Reshaping a minibinder against a hydrogenase expression/formation protein

The target is a hydrogenase expression/formation protein from Oceanospirillaceae, or possibly one domain of it.

Target sequence: MMSFIQEQPLAFIEHPLIQRLLVESDYPLLNTYQDLDQLAAASEFQVLLFGEQPHRFPETLDIAVVLPELLEGLRAQGVDIRGAVVSTEIEKVWQKRYGFREWPTLVFLKRGGYLGQISRIQNWDDYLRQIPVILAKTPVADPGGDIPLANLSN

Starting minibinder: MKSKLYKKYLKQRNKFMNTMLEILKEYGEDDPELYEIVIKIIKYGMKIFDEMLEIILKIEEEEEKKQ

Structure prediction before any mutation:
Amino acid sequence: MMSFIQEQPLAFIEHPLIQRLLVESDYPLLNTYQDLDQLAAASEFQVLLFGEQPHRFPETLDIAVVLPELLEGLRAQGVDIRGAVVSTEIEKVWQKRYGFREWPTLVFLKRGGYLGQISRIQNWDDYLRQIPVILAKTPVADPGGDIPLANLSN
Amino acid sequence: MKSKLYKKYLKQRNKFMNTMLEILKEYGEDDPELYEIVIKIIKYGMKIFDEMLEIILKIEEEEEKKQ
């Protein structure tokens, strides 16, 4: 009677592994551009997690487990970097802003300016290779279009 | 900082994380309890690697005193 048909999958924000990022790792939940501005003022680099719904994109859970260790390793090397979780309520607007089409996606920012992104789960060694290259880039305007930040939401 | 022992330490730490993530990628979707187990293993493994680093730093400190 535990039936495969009757249980609803957990929403992104309700999933225990996402809650672990928010509570144990103290990642802010970004709901507005003001939330992003506050994060950008607090660190040189930011990493935004776009996870969609884990039942649709199970790789989101893989990145949720390892992202804290990835960022702690970078901080141990002197990189001033903080992670954040993007709420599903603004995800579509910001997805268009950054121009990605796959989930999960990590978007890397420098003081709020776009550096690059990594879509889909990667091998650990591939993260270690790709992230330093991304962090060395010059911040640019959003890759997704010409829409000013003030007009994108709320 | 750049000792051979330090480099070996980093290599082993990275291999550990590579294996942990590979396990999640290959088996995590079919076994949700696996995420809990891997989180625990990562926590204990990082404590072990931290103690290994303390040993390496002590060795380097003692070698500096000999110079």
């Amino acid at each position: 009677m535990m039936s495969f048909i009757q249980e609803q999958p957990l929403a992104f924000i309700e999933h225990p592994l996402i809650q672990r990022l928010l509570v144990e790792s103290d990642y802010p939940l970004l709901n507005t551009y003001q939330d992003l501005d506050q994060l950008a003022a607090a660190s040189e680099f930011q990493v935004l997690l776009f996870g969609e719904q884990p039942h649709r994109f199970p790789e989101t859970l893989d990145i949720a487990v390892v992202l804290p260790e990835l960022l702690e390793g970078l901080r141990a090397q002197g990189v001033d970097i903080r992670g954040a979780v993007v709420s599903t309520e603004i995800e579509k607007v910001w997805q268009k802003r950054y121009g990605f089409r796959e989930w999960p996606t990590l978007v890397f920012l420098k003081r709020g300016g776009y550096l690059g992104q990594i879509s889909r789960i990667q091998n650990w060694d591939d993260y270690l290779r790709q992230i330093p290259v991304i962090l060395a880039k010059t911040p640019v305007a959003d890759p997704g279009g010409d829409i000013p930040l003030a007009n994108l939401s709320n | 900082m750049k000792s051979k022992l330090y480099k070996k330490y980093l290599k082993q730490r990275n291999k550990f994380m590579n294996t942990m993530l590979e396990i999640l990628k290959e088996y995590g979707e079919d076994d949700p309890e696996l995420y809990e187990i891997v989180i625990k293993i990562i926590k204990y493994g990082m404590k072990i690697f931290d103690e290994m680093l303390e040993i390496i730093l002590k060795i380097e400190e003692e070698e500096e005193k000999k110079q």

Every structure and outcome here is a prediction from a computer model, and none has been measured.

Mutant 1. Once N14V, L24Y and E29G are adopted, the binder is predicted to hold the target far more loosely. In the starting design, Asn14 and Leu24 on the binder's first helix rest against the target, Asn14 on Leu128 and Leu24 on Asp62 and Val65. The binder's Glu29, in the following loop, meets the target's Pro58. The model cannot place the mutant reliably, so we have no new contacts to read. Tyrosine may be too bulky for the leucine's space, and valine and glycine both shorten a contact, but we cannot separate these effects. The starting sequence remains our working design.

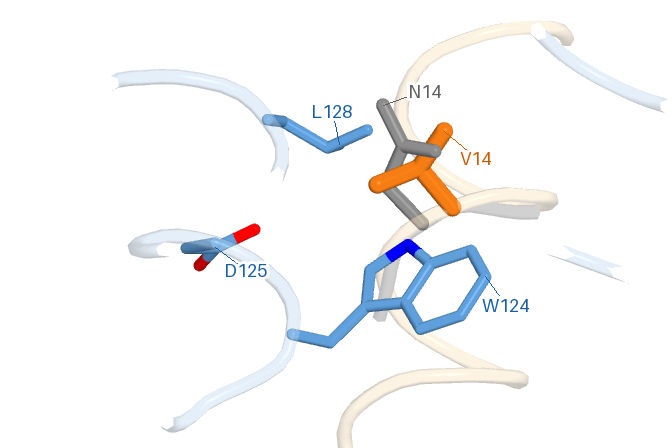
N14V near the target's Trp124, Asp125 and Leu128, with the mutant laid onto the earlier pose, the old side chain in gray, the new one in orange and target residues in blue. Only one of the repeated predictions is pictured each time, with dashes for its possible hydrogen bonds; the text counts only contacts that most of the models share.

Mutant 2. With M17F, L24M and K43E, the binder appears in the model to bind much less tightly. The binder's Met17 lies against the target's Val66, Glu69 and Trp124, while Lys43, on the second helix, only grazes the target's Glu24. Again, no trustworthy complex emerges. A rigid ring may fit poorly where methionine can bend, and a glutamate at 43 could repel that target glutamate. We keep none of the three.

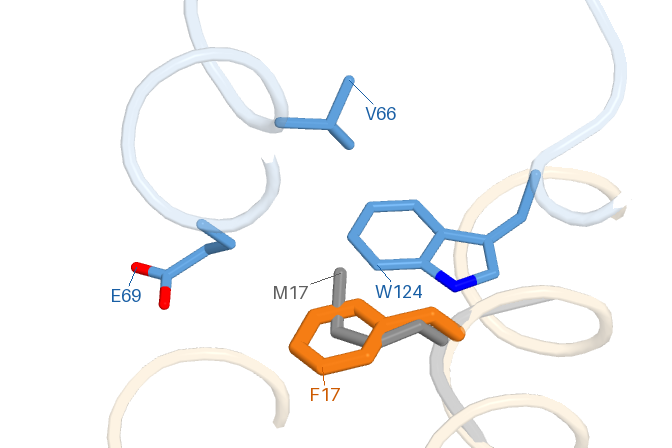
M17F beside the target's Val66, Glu69 and Trp124.

Mutant 3. When N14R and Y35V enter the working design, predicted binding is greatly weakened. Tyr35, on the binder's second helix, covers the target's Leu17, Leu61, Asp62 and Val65 and hydrogen-bonds to Asp62. Valine has neither that reach nor a hydroxyl, and it is less comfortable in a helix. That is a plausible cause, although the binding mode is now uncertain and we have also put a long, charged arginine beside the target's Leu128.

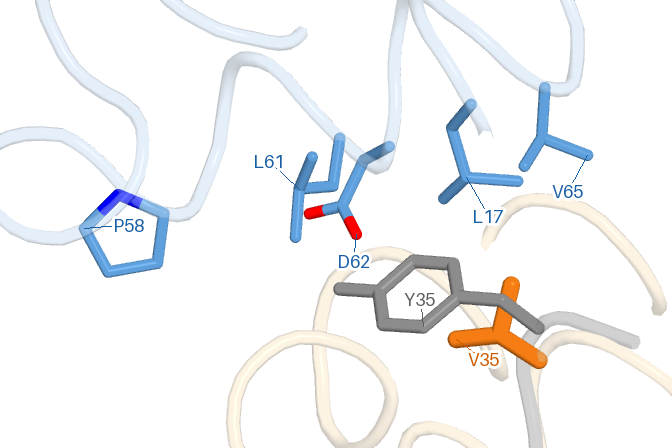
Y35V laid onto the earlier pose, among the target's Leu17, Leu61, Asp62 and Val65.

Mutant 4. Applied to this binder, M17Q and K25E are predicted to be highly detrimental. Lys25, late in the binder's first helix, leans on the target's Ile121 and hydrogen-bonds to Asn123. Glutamate reverses its charge, close to a surface that already carries Asp62. Meanwhile, glutamine brings a polar amide to where Met17 meets the target's Val66 and Trp124. The model finds no convincing placement, and either substitution could be responsible.

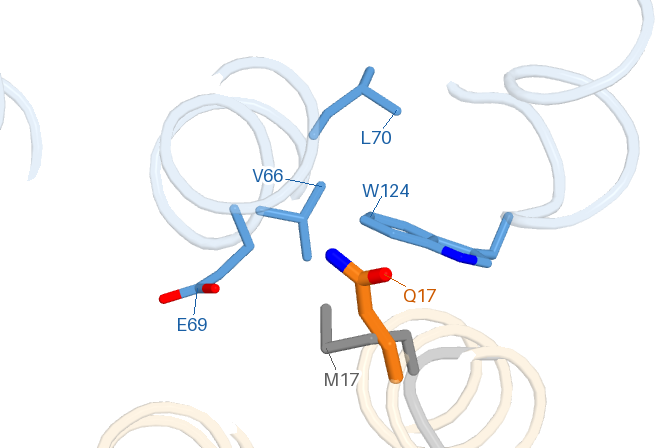
M17Q laid onto the earlier pose, near the target's Val66, Glu69, Leu70 and Trp124.

Mutant 5. Once M17F and K43E are adopted, the binder is expected to hold the target far more loosely. This is mutant 2 with the binder's Leu24 left alone, and it still has no dependable position on the target. So L24M is not needed to explain that earlier loss. Whether the ring at 17 or the charge reversal at 43 matters more remains open.

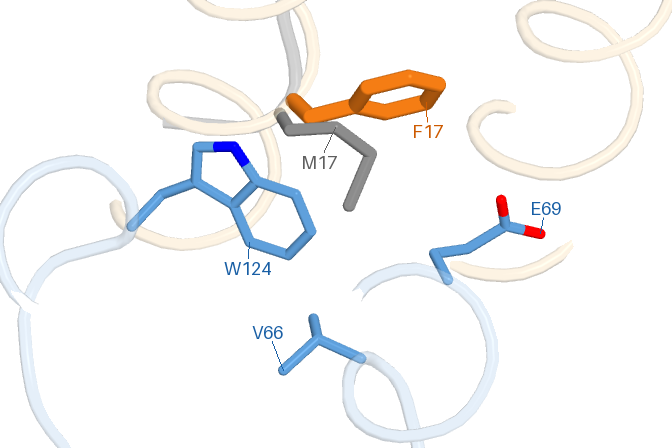
M17F laid onto the earlier pose, with the target's Val66, Glu69 and Trp124.

Mutant 6. With M17F, L24K and I39W, modelled binding appears much weaker. Ile39, a turn beyond Tyr35 on the binder's second helix, touches the target's Arg20 and Val65, and the binder's Leu24 also meets Val65. We are therefore setting both a charge and a large ring beside one small hydrophobic residue, while also altering Met17. Crowding and the cost of burying a charge are reasonable guesses, but there is no reliable complex to check them against. The working design is still the starting one.

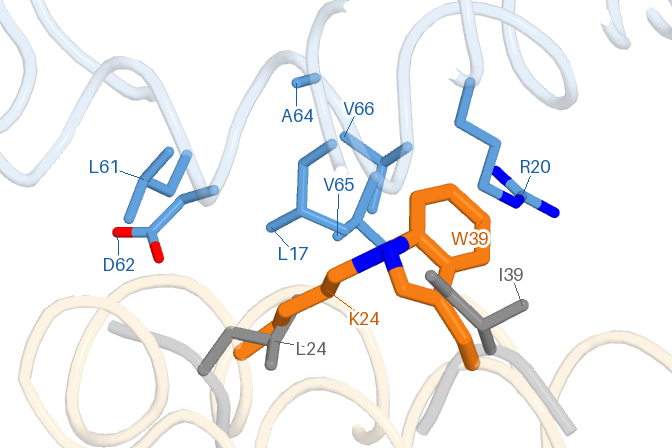
I39W and L24K laid onto the earlier pose, around the target's Arg20, Asp62 and Val65.

Mutant 7. When D30G, P32M and D50N are introduced, predicted binding improves. None of the three original residues holds a steady contact. Now Met32, at the start of the binder's second helix, reaches the target's His15, Pro16 and Leu17, and Gly30 in the loop brushes Pro58 and Leu61. Asn50 makes no lasting contact. Elsewhere, the binder's Asn14 gains a hydrogen bond to the target's Trp124, while its Glu29 eases away from Pro58. A flexible, greasy methionine seems well suited to extending the interface, but removing two negative charges or loosening the loop may also help. All three substitutions go into the working design.

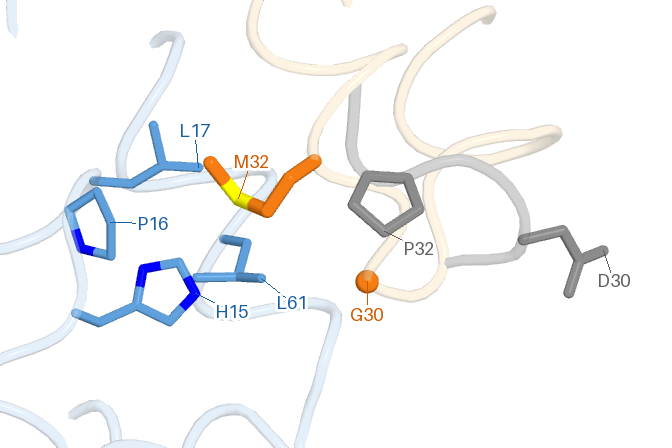
P32M and D30G with the target's His15, Pro16, Leu17 and Leu61.

Mutant 8. Applied to the new working design, E29P and Y35V are predicted to be severely detrimental. The binder's Glu29 has only a glancing contact with the target's Pro58, whereas Tyr35 still spans Leu17, Leu61 and Val65 and bonds to Asp62. As in mutant 3, the model cannot settle on a complex. The missing tyrosine is the common factor and our main suspect, though proline could also distort the loop.

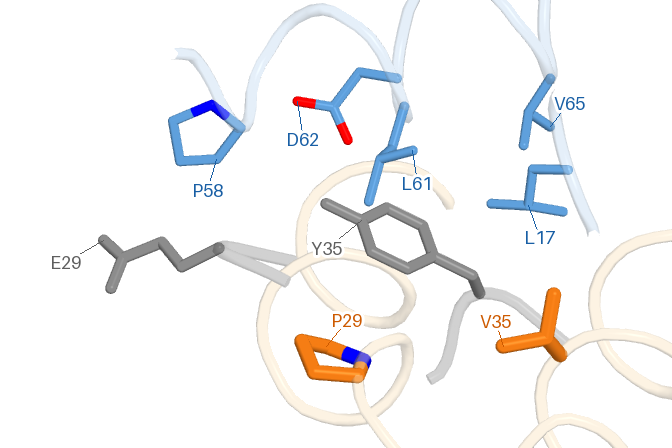
Y35V and E29P near the target's Leu17, Pro58, Leu61, Asp62 and Val65.

Mutant 9. Once E29H and L34V are adopted, the binder is predicted to bind more tightly. His29 just skims the target's Pro58, as the glutamate does, and position 34 on the binder's second helix has no steady contact either way. The contacts do not explain the gain. Perhaps it helps to shed another negative charge near an acidic part of the target. We carry both substitutions forward.

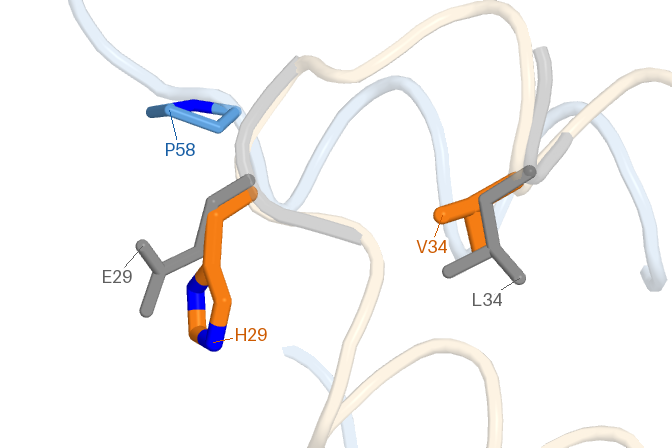
E29H and L34V, with the target's Pro58.

Mutant 10. With N18Y, L21V and K25R, the binder appears to bind less tightly in the model. All three sit on its first helix. Leu21 nestles among the target's Val66, Ile121, Asn123, Trp124 and Tyr127, and the shorter valine no longer reaches Ile121 or Tyr127. Tyr18 lies along the target's Asn123, Trp124 and Asp125 but lacks the asparagine's hydrogen bond to the Asp125 backbone. Arg25 keeps the lysine's contacts and adds Gln122. The binder's Met17 also lets go of the target's Val66, and its Met46 lets go of Glu69. An underfilled pocket at 21 is a likely contributor, and we set this mutant aside.

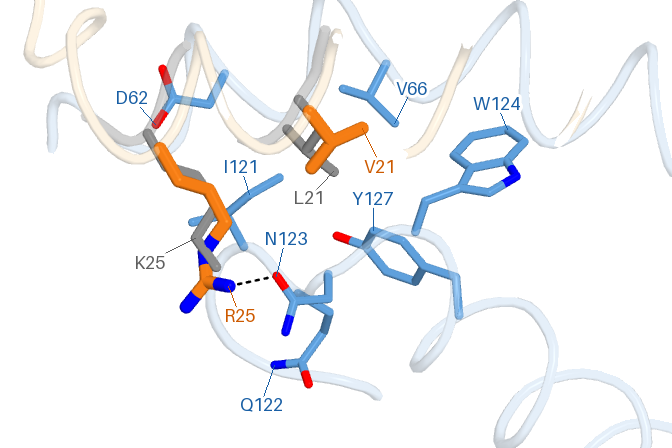
L21V and K25R against the target's Val66, Ile121, Gln122, Asn123, Trp124 and Tyr127.

Mutant 11. When L10M and L24K enter the working design, predicted binding drops sharply. The binder's Leu10 has no stable contact, while Leu24 sits against the target's Asp62 and Val65. You might expect lysine to pair with that aspartate, yet no credible complex results. Tyrosine, methionine and lysine at 24 all accompany large losses, which suggests that leucine's particular shape matters, although none is tested alone.

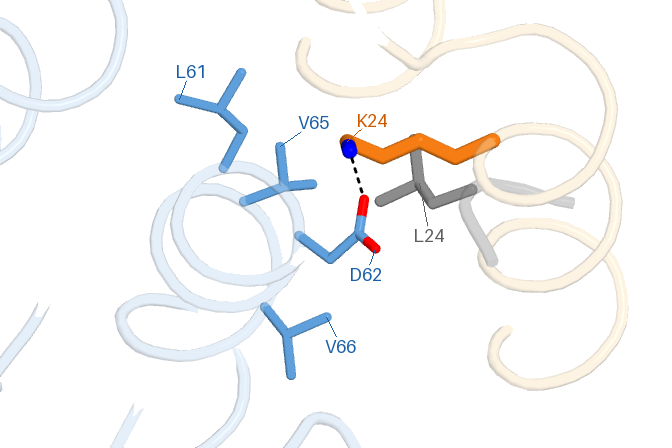
L24K beside the target's Leu61, Asp62, Val65 and Val66.

Mutant 12. Applied together, R13Q and I39W are predicted to be detrimental. Arg13, on the binder's first helix, forms a salt bridge with the target's Glu69. Neutral glutamine gives that up and instead touches and hydrogen-bonds to Trp124. Its neighbours shift too: the binder's Asn14 trades the target's Trp124 and Leu128 for Asp125, and Met17 leaves Glu69. New contacts from the binder's Asn18 to Asp125 and His29 to Pro58 evidently do not compensate. Trp39 meets the target's Arg20 and Val65 just as isoleucine does, so the ring can be accommodated here but finds no new partner. The lost salt bridge seems the likelier cost.

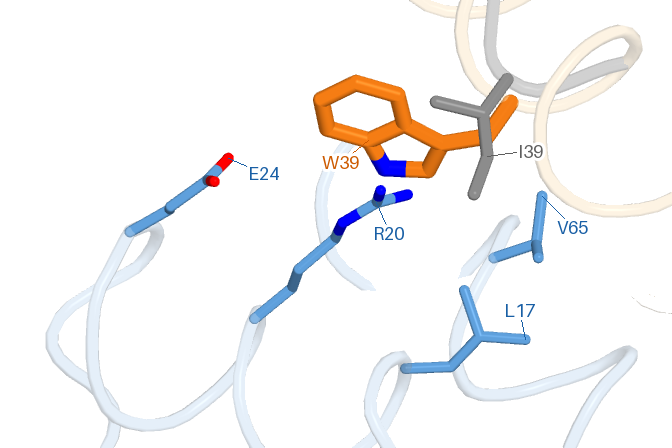
I39W near the target's Leu17, Arg20, Glu24 and Val65.

Mutant 13. Once Y6R, L10R and G30E are adopted, the binder is expected to hold the target much more loosely. Positions 6 and 10 have no steady contact before or after, and Glu30 loses the glycine's light touch on the target's Pro58 and Leu61. The binder's His29 now meets Pro58 and Glu59 and bonds to Asp62, but its Asn18, Leu21 and Met46 lose their packing against Asp125, Tyr127 and Glu69, respectively. The effect looks indirect. An acidic residue at 30 may reshape the loop unfavorably, or the arginines may disturb the binder's own fold.

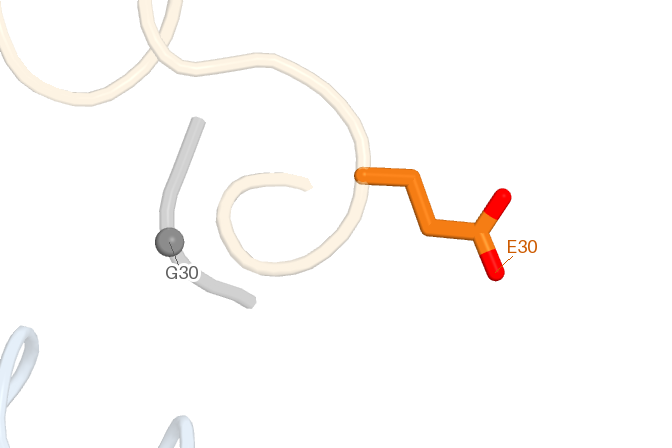
G30E, with the old binder laid onto the new pose and no target residue close enough to draw.

Mutant 14. With K25D and M46L, modelled binding appears far weaker. On the binder's second helix, Leu46 keeps the methionine's contact with the target's Glu69. Asp25, however, abandons Ile121 and Asn123 and only brushes Asp62, a like charge. The binder's Met17 slips off the target's Val66 and Glu69, and Leu21 slips off Tyr127, despite new contacts from Asn14 to Trp124 and Asn18 to Asp125. Taken with mutants 4 and 10, this suggests that position 25 needs a long, positive side chain to reach the target's loop.

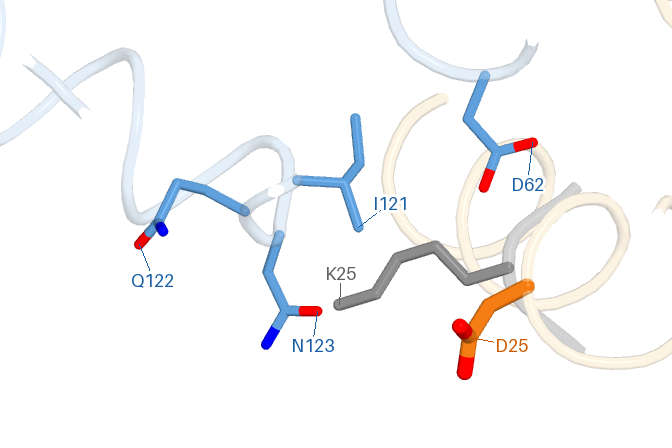
K25D with the target's Asp62, Ile121, Gln122 and Asn123.

Mutant 15. When M17F and L21Q are introduced, predicted binding is weakened. The binder's Phe17 touches the target's Glu69 and Trp124 but misses Val66. Gln21 hydrogen-bonds to the backbone of Gln122 and Trp124, yet, like valine, it loses Ile121 and Tyr127. The binder's Asn18 gains a bond to the target's Asp125, while Lys25 parts from Ile121 and Met46 from Glu69. We can infer that the new hydrogen bonds do not repay the lost hydrophobic fit.

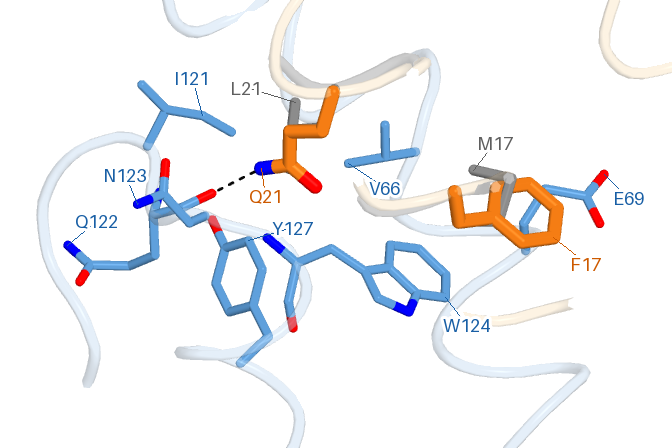
L21Q and M17F among the target's Val66, Glu69, Ile121, Gln122, Trp124 and Tyr127.

Mutant 16. Applied to this binder, K2R and N18S are predicted to be roughly neutral. Position 2, at the binder's N-terminus, has no steady contact with either side chain. Ser18 still touches the target's Trp124 but gives up Asp125, including the backbone hydrogen bond. That bond therefore seems dispensable, which also makes it a less likely explanation for mutant 10. The working design stays as it is.

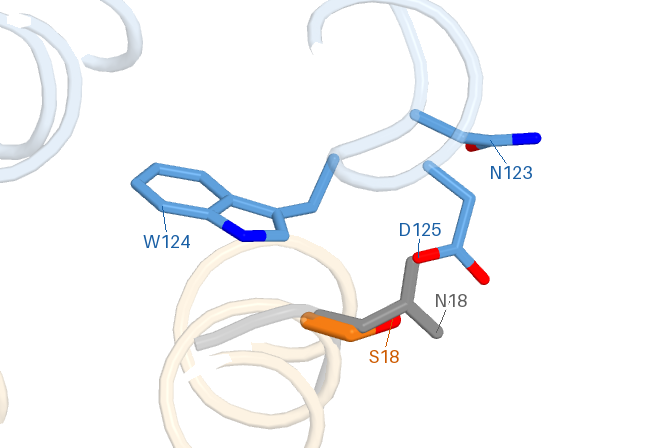
N18S beside the target's Asn123, Trp124 and Asp125.

The best design overall is mutant 9, carrying E29H, D30G, P32M, L34V and D50N. Its interface is modelled with confidence, and it is predicted to bind far better than the starting design.

Final sequence: MKSKLYKKYLKQRNKFMNTMLEILKEYGHGDMEVYEIVIKIIKYGMKIFNEMLEIILKIEEEEEKKQ

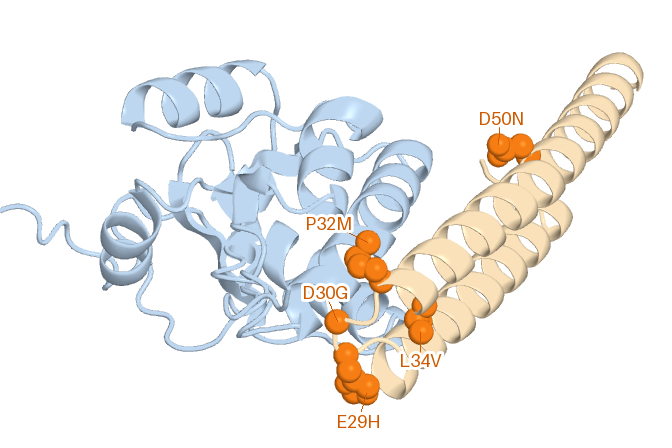
The whole final complex, with the target in pale blue, the binder in pale orange and the side chains that differ from the start as orange spheres.

So what does this target want? Because the substitutions come in groups, our answers for single positions are inferences. The predictions favor a hydrophobic core on the binder's first helix: flexible Met17 against the target's Val66 and Trp124, Leu21 reaching Ile121 and Tyr127, and Leu24 against Val65. On the second helix they favor Tyr35, whose ring covers the target's Leu17, Leu61 and Val65 while it bonds to Asp62. The binder's Ile39 supports it at Arg20 and Val65, and Ile42 and Met46 lie against Glu69.

Around that core, the predictions favor long, positive side chains on the binder, with Arg13 pairing with the target's Glu69 and Lys25 reaching Ile121 and Asn123. They keep the binder's Asn14 beside Trp124 and Leu128, and tolerate a small polar residue at 18. The gains come at the edge, with a nonacidic His29 and Gly30 in the binder's loop and Met32 extending to the target's His15 and Leu17. They argue against shrinking the binder's Leu21 or Tyr35, replacing Leu24, putting a ring at 17 or a polar group at 17 or 21, and placing acidic residues at 25 or 30.